# A nanobody against the divalent-cation tolerance protein CutA

This site on CutA from Actinomycetota poses a problem of mixed chemistry. Acidic side chains, which need polar partners when water is displaced, lie beside prolines, aliphatic groups and aromatic rings, which call for close nonpolar packing. All structures and binding effects here are computed, and none is an experimental finding.

Target sequence: MTDACVVLTTFENRDQARPVIDALISERLVACVQMMDIESSYTWQGVVEHEPEVLVLIKTTTVVYPMLEKRLAELHPYDVPEILQIPVASGSRAYLAWMAENTR

Starting nanobody: QVQLVESGGGLVQAGGSLRLSCAASGSTSGITSEGWYRQAPGKQRELVATILNTGLTNYADSVKGRFTISRDNAKNTVYLQMNSLKPEDTAVYYCRHGVSYGGPARAYWGQGTQVTVSS

Backbone model:
């Protein structure tokens, strides 16, 4: 296991995501963020819903993650936002070093 | 279940100001974000400004420093203060709200209000 993790979250669209992402970057809680358009399917109140969303992949460190989780929850517009940590088993040395240099 | 009514558009001289209003009615408790988009003839609809229920704002580069989005929670109304208007700001302005009750949000749109900036 490395000291790195990827954190998953989602937003309604890029316009909603951007101010949150910008805040997290400016606070040095994340090294970089990647976004992609997705369709989310889920059951809500007995009904299957299909909605467009933006999936956000956040590159950060395990040491920073508790602060990131707290701050993301404060800034995220959803009542129950997706915030999932995926540990990075291995990565290139140069990239892992870059991630550490760009987070707190 | 959310209805949006825009007002405040009109004709204004370059350098002037307008304030757009978007009043929301119906089931407003699930609003996650509110914003303004605009569409000029022959162009795609583009973001102008958005405000999240957490207070964070985002602006298109073309309007930063000139436009301000704000919200009056007591009136369920979002405003767009447009200062230093330019002819290129001429467009139909649409209010948009994202609304969620525990899942991904759905978008609701107003009918649009015309803003025309003459030089």

Numbering is sequential along each chain, with no antibody scheme applied. At the start, the binder's CDR2 lies against two target helices, while CDR3 reaches the target's E12 and neighboring strands. Each mutant is compared with the parent sequence, the best design up to that point.

## G to V at position 98

Given G to V at position 98, the binder is predicted to bind worse. This CDR3 glycine only grazes target E12, and the mutant has no reliable pose. The loop may need glycine's small size or backbone freedom.

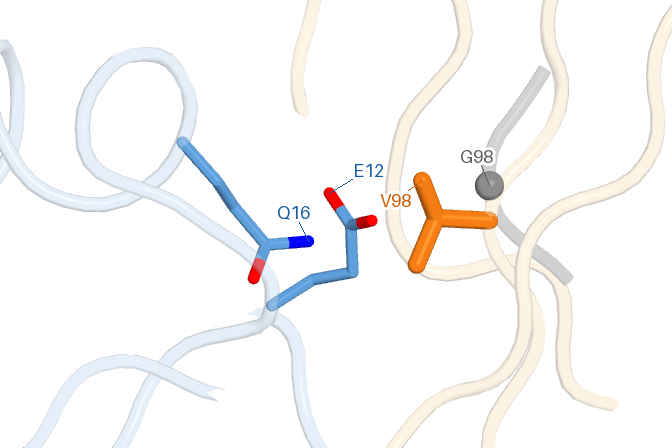
G to V at position 98 near target E12 and Q16, with the old side chain gray, the new one orange and target residues blue. Dashes in these pictures mark polar contacts in a single prediction; a bond that most other predictions lack is treated as absent in the text.

## Y to N at position 101

Carrying Y to N at position 101 in CDR3, the binder is essentially unchanged in predicted binding. The tyrosine brushes target W44, whereas asparagine makes no steady contact, and binder T32 gains a hydrogen bond to target E12. The ring seems to contribute little here, and the parent stays.

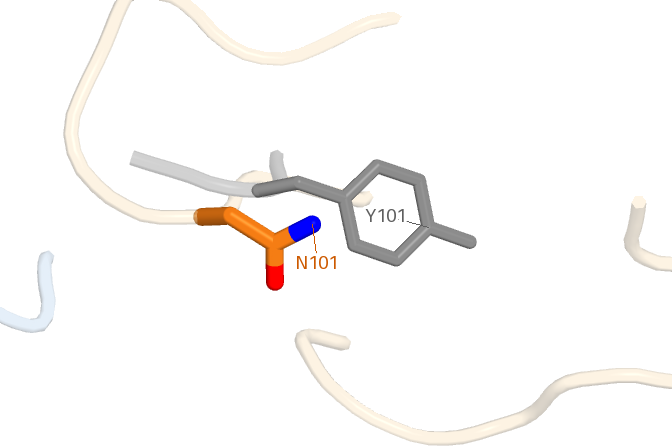
Y to N at position 101, with no target residue close enough to draw.

## L to V at position 56

For L to V at position 56, the prediction is worse binding. In CDR2, leucine packs against a nonpolar patch formed by target P19, V20 and L75. The mutant cannot be placed with confidence, perhaps because the shorter valine fits that patch poorly.

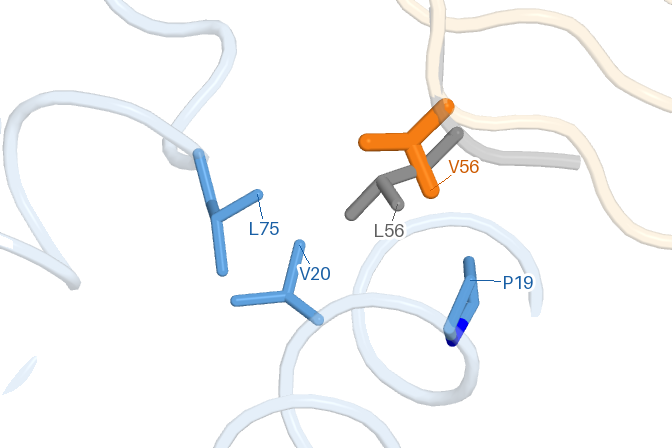
L to V at position 56, with target P19, V20 and L75.

## L to D at position 56

With L to D at position 56, the binder is expected to bind more loosely. No dependable pose emerges. Aspartate branches much as leucine does, but would put a water-seeking charge against the same nonpolar patch.

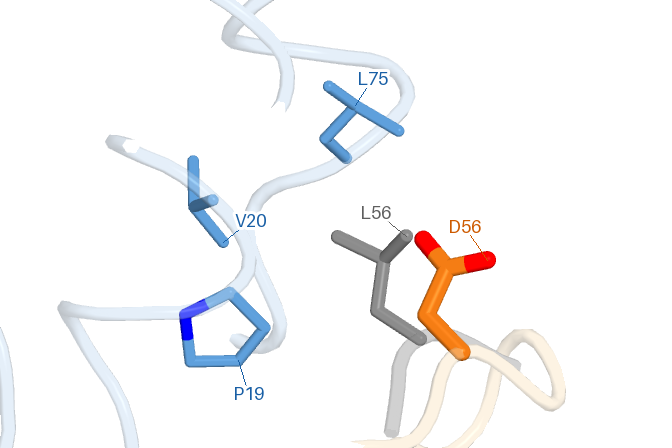
L to D at position 56, laid onto the parent's pose beside target P19, V20 and L75.

## A to G at position 105

Given A to G at position 105, the binder is predicted to bind better. The CDR3 alanine packs against target E12, while glycine only skims E12 and Y78. The lighter contact does not explain the gain, though the loop may settle more easily. This mutant becomes the parent sequence.

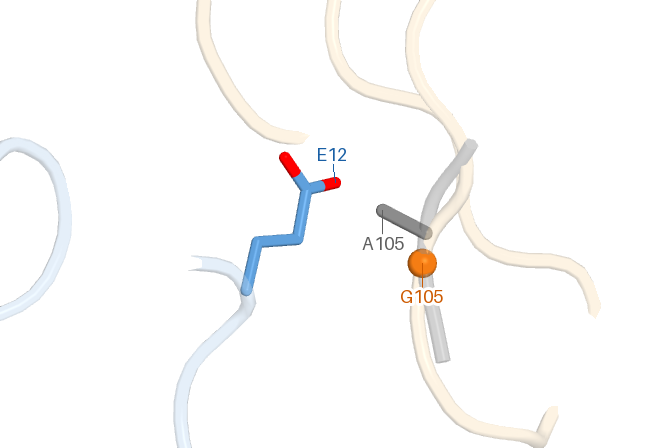
A to G at position 105, with target E12.

## T to V at position 32

Carrying T to V at position 32, the binder is impaired in predicted binding. In the current parent, this CDR1 threonine hydrogen-bonds to target E12 and Q16 and packs against P77 and Y78. The mutant's placement is uncertain. Valine has nearly the same shape but no hydroxyl, which suggests that the hydrogen bonds matter.

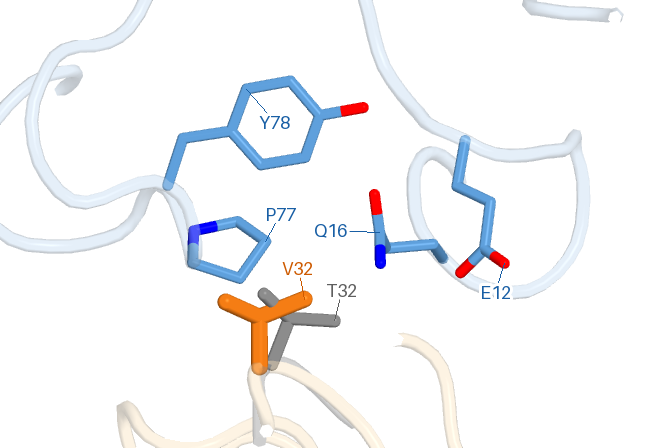
T to V at position 32, with target E12, Q16, P77 and Y78.

## R to Q at position 96

For R to Q at position 96, the computed outcome is worse binding. The CDR3 arginine forms a salt bridge with target E12, and the mutant lacks a trustworthy pose. Shorter and neutral, glutamine probably cannot replace that charge pairing.

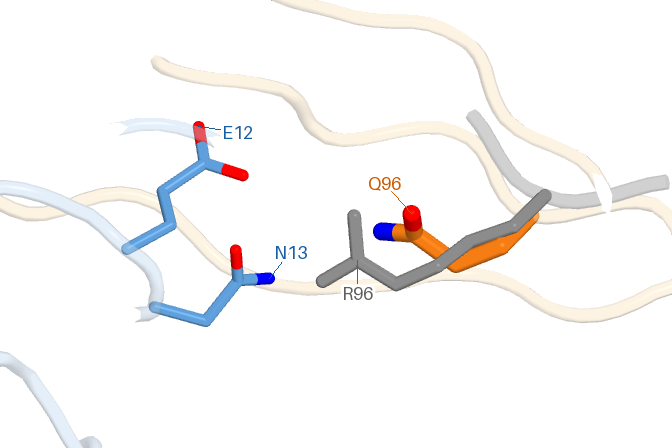
R to Q at position 96, with target E12 and N13.

## G to S at position 103

With G to S at position 103, the binder is expected to bind much like its parent. The CDR3 glycine lightly touches target Y42 and Y78. Serine hydrogen-bonds to target T10 and E53 and packs against Y78, while binder R106 gains contact with target W44. The new bonds may only repay the cost of displacing water, and glycine is retained.

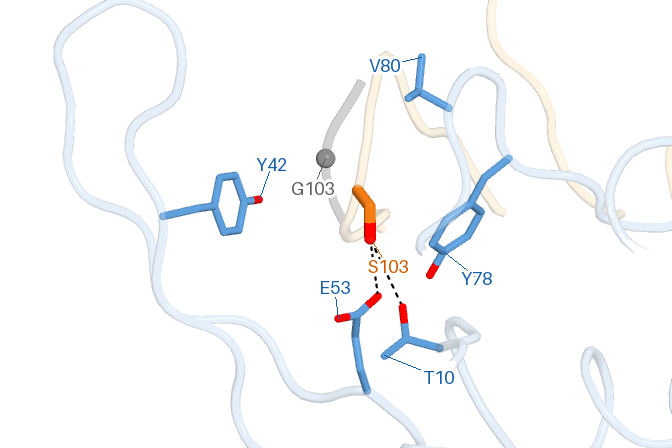
G to S at position 103, with target T10, Y42, E53, Y78 and V80.

## G to I at position 98

Given G to I at position 98, the binder is predicted to bind far worse. Glycine's slight contact with target E12 gives way to an unreliable pose. Isoleucine is branched like valine but larger, so its greater penalty is consistent with crowding in CDR3.

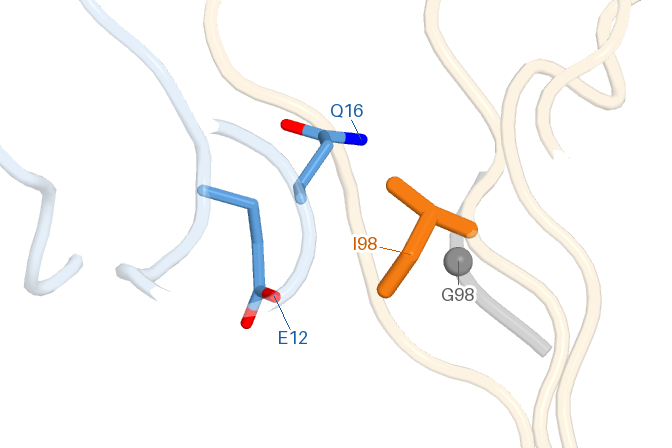
G to I at position 98, with target E12 and Q16.

## L to I at position 52

Carrying L to I at position 52, the binder is severely impaired in predicted binding. This CDR2 leucine packs against target Q16, P19 and P77, and its isomer yields no convincing arrangement. Moving the branch nearer the backbone preserves size and nonpolar character, so exact shape appears to matter.

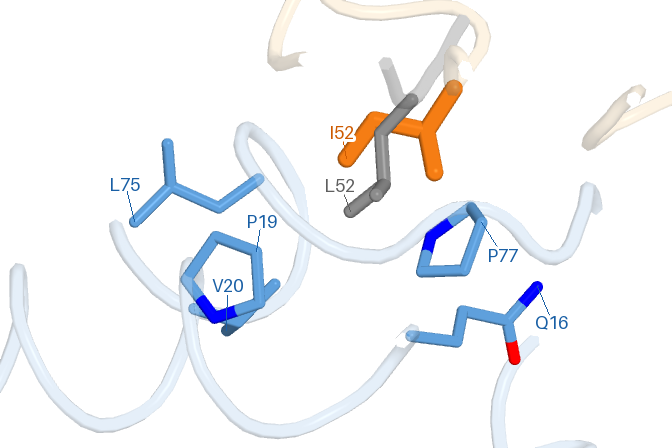
L to I at position 52, with target Q16, P19, V20, L75 and P77.

## L to R at position 56

For L to R at position 56, the prediction is much worse binding. No credible pose replaces leucine's packing on target P19, V20 and L75. Arginine is long and charged, and with the aspartate result this suggests that neither sign of charge suits the patch.

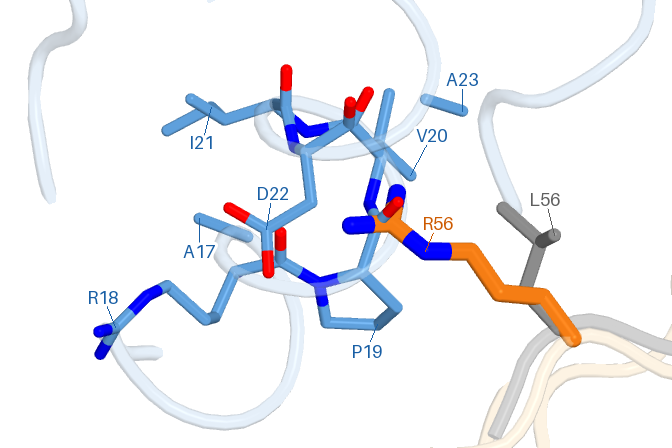
L to R at position 56, laid onto the parent's pose beside target residues A17 through A23.

## T to H at position 32

With T to H at position 32, the binder is expected to bind far more loosely. Its position on the target becomes uncertain. Histidine can form hydrogen bonds, but its ring is probably too bulky for threonine's place among target E12, Q16, P77 and Y78.

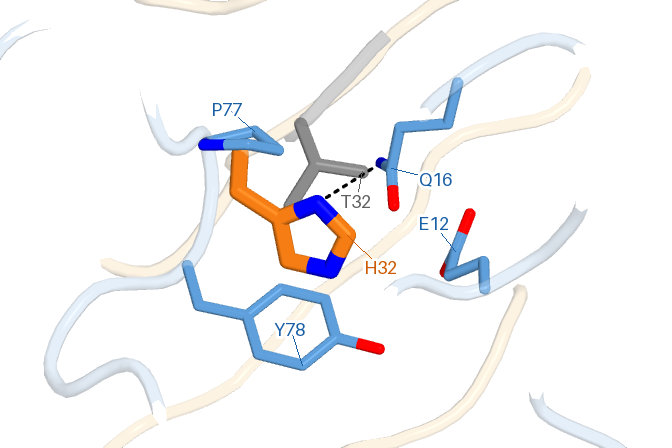
T to H at position 32, with target E12, Q16, P77 and Y78.

## P to F at position 104

Given P to F at position 104, the binder is predicted to bind far better. In CDR3, proline packs against target S40, Y42 and E53, and phenylalanine keeps S40 and Y42. Elsewhere, binder Y37 gains a hydrogen bond to target N13, binder N58 gains one to the backbone of target D15, and binder S100 packs against target Y78.

An aromatic ring plausibly suits Y42, and removing proline's backbone constraint may let the wider interface adjust. This mutant becomes the parent.

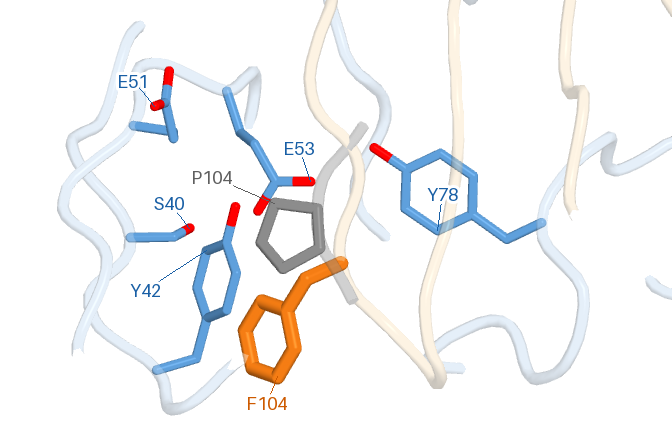
P to F at position 104, with target S40, Y42, E51, E53 and Y78.

## T to I at position 50

Carrying T to I at position 50, the binder is improved in predicted binding. The CDR2 threonine scarcely reaches target D15, whereas isoleucine packs against D15 and Q16. The backbone of binder V99 also gains a hydrogen bond to target E12. Polar residues have carbon stems too, and isoleucine probably fills space beside them. The replacement is carried forward.

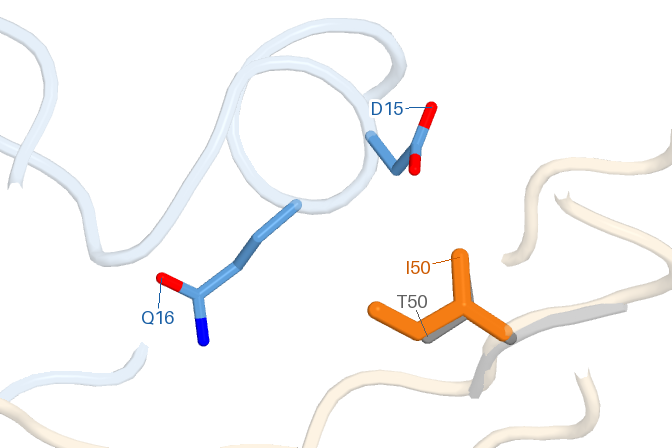
T to I at position 50, with target D15 and Q16.

## L to W at position 52

For L to W at position 52, the computed outcome is far worse binding. The mutant has no well-defined pose. Leucine's place against target Q16, P19 and P77 seems to demand a close fit, which neither isoleucine nor the large indole supplies.

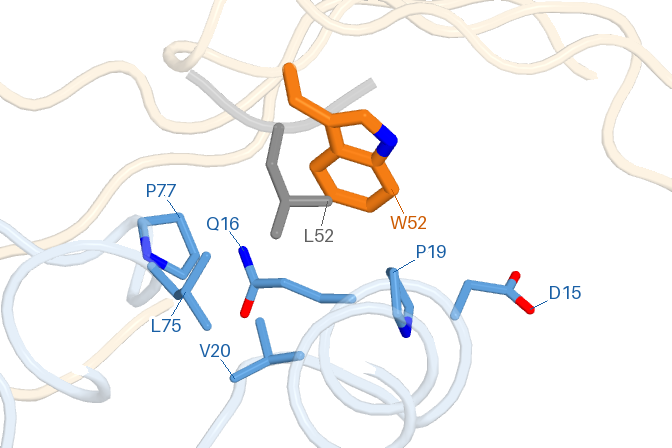
L to W at position 52, with target D15, Q16, P19, V20, L75 and P77.

## L to F at position 56

With L to F at position 56, the binder is expected to bind much more loosely. Phenylalanine still packs against target P19 and L75 but trades V20 for A23. Hydrogen bonds are lost from binder T32 to target E12, and from binder T54 and N58 to the target backbone at L75 and D15, respectively. The ring may push the binder out of register, so nonpolar character alone seems insufficient.

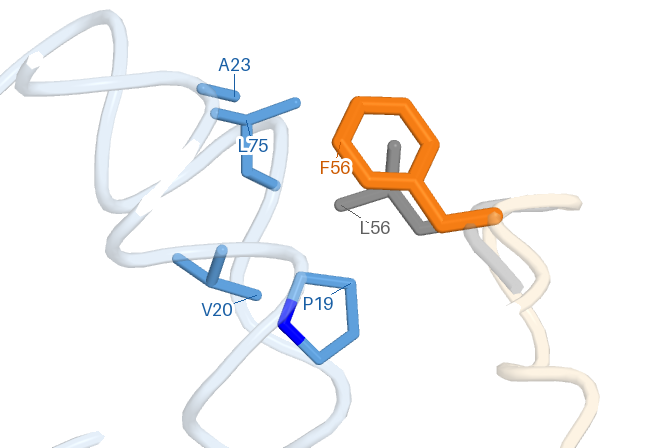
L to F at position 56, with target P19, V20, A23 and L75.

## T to Q at position 54

Given T to Q at position 54, the binder is predicted to bind about the same. Both CDR2 residues pack against target L75 and hydrogen-bond to its backbone, which may explain the tolerance. Binder L56 loses contact with target L75, and binder V99 loses its bond to target E12, without a clear penalty. The parent stays.

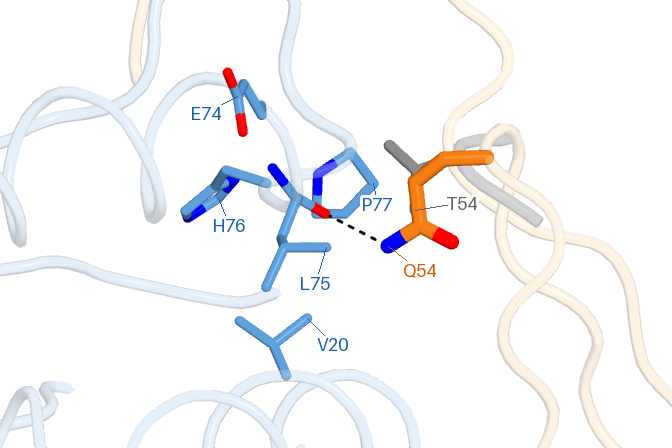
T to Q at position 54, with target V20, E74, L75, H76 and P77.

## The resulting design

The best design carries A to G at position 105, P to F at position 104 and T to I at position 50. It is predicted to bind far better than the starting nanobody, with a confidently modelled interface.

Final sequence: QVQLVESGGGLVQAGGSLRLSCAASGSTSGITSEGWYRQAPGKQRELVAIILNTGLTNYADSVKGRFTISRDNAKNTVYLQMNSLKPEDTAVYYCRHGVSYGGFGRAYWGQGTQVTVSS

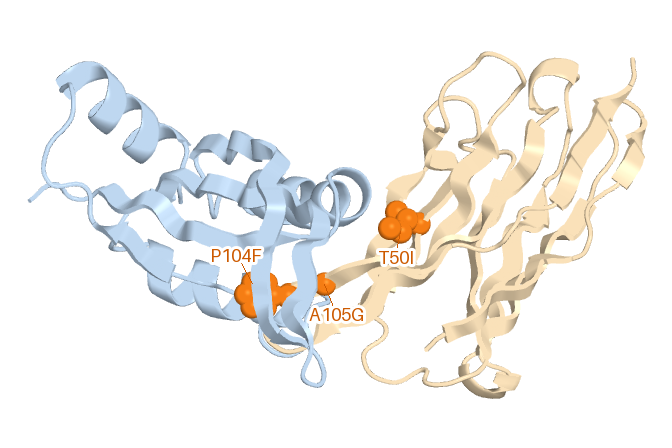
The final complex, with the target pale blue, the binder pale orange and the changed side chains as orange spheres.

## What CutA asks of a binder

Against the target's helices, the predictions favor leucine at binder positions 52 and 56 and the nonpolar reach of isoleucine at 50. Around target E12, they favor a small hydroxyl-bearing residue at binder position 32 and arginine's positive charge at 96. In CDR3, they favor phenylalanine at 104, beside target Y42, and glycine at 98 and 105. Binder positions 54, 101 and 103 tolerate the polar replacements tried, without predicted gain.

The predictions argue against branched side chains at 98, a ring or a missing hydroxyl at 32, and loss of the charge at 96. They also disfavor charge at 56 and reshaping either leucine, even with another nonpolar residue.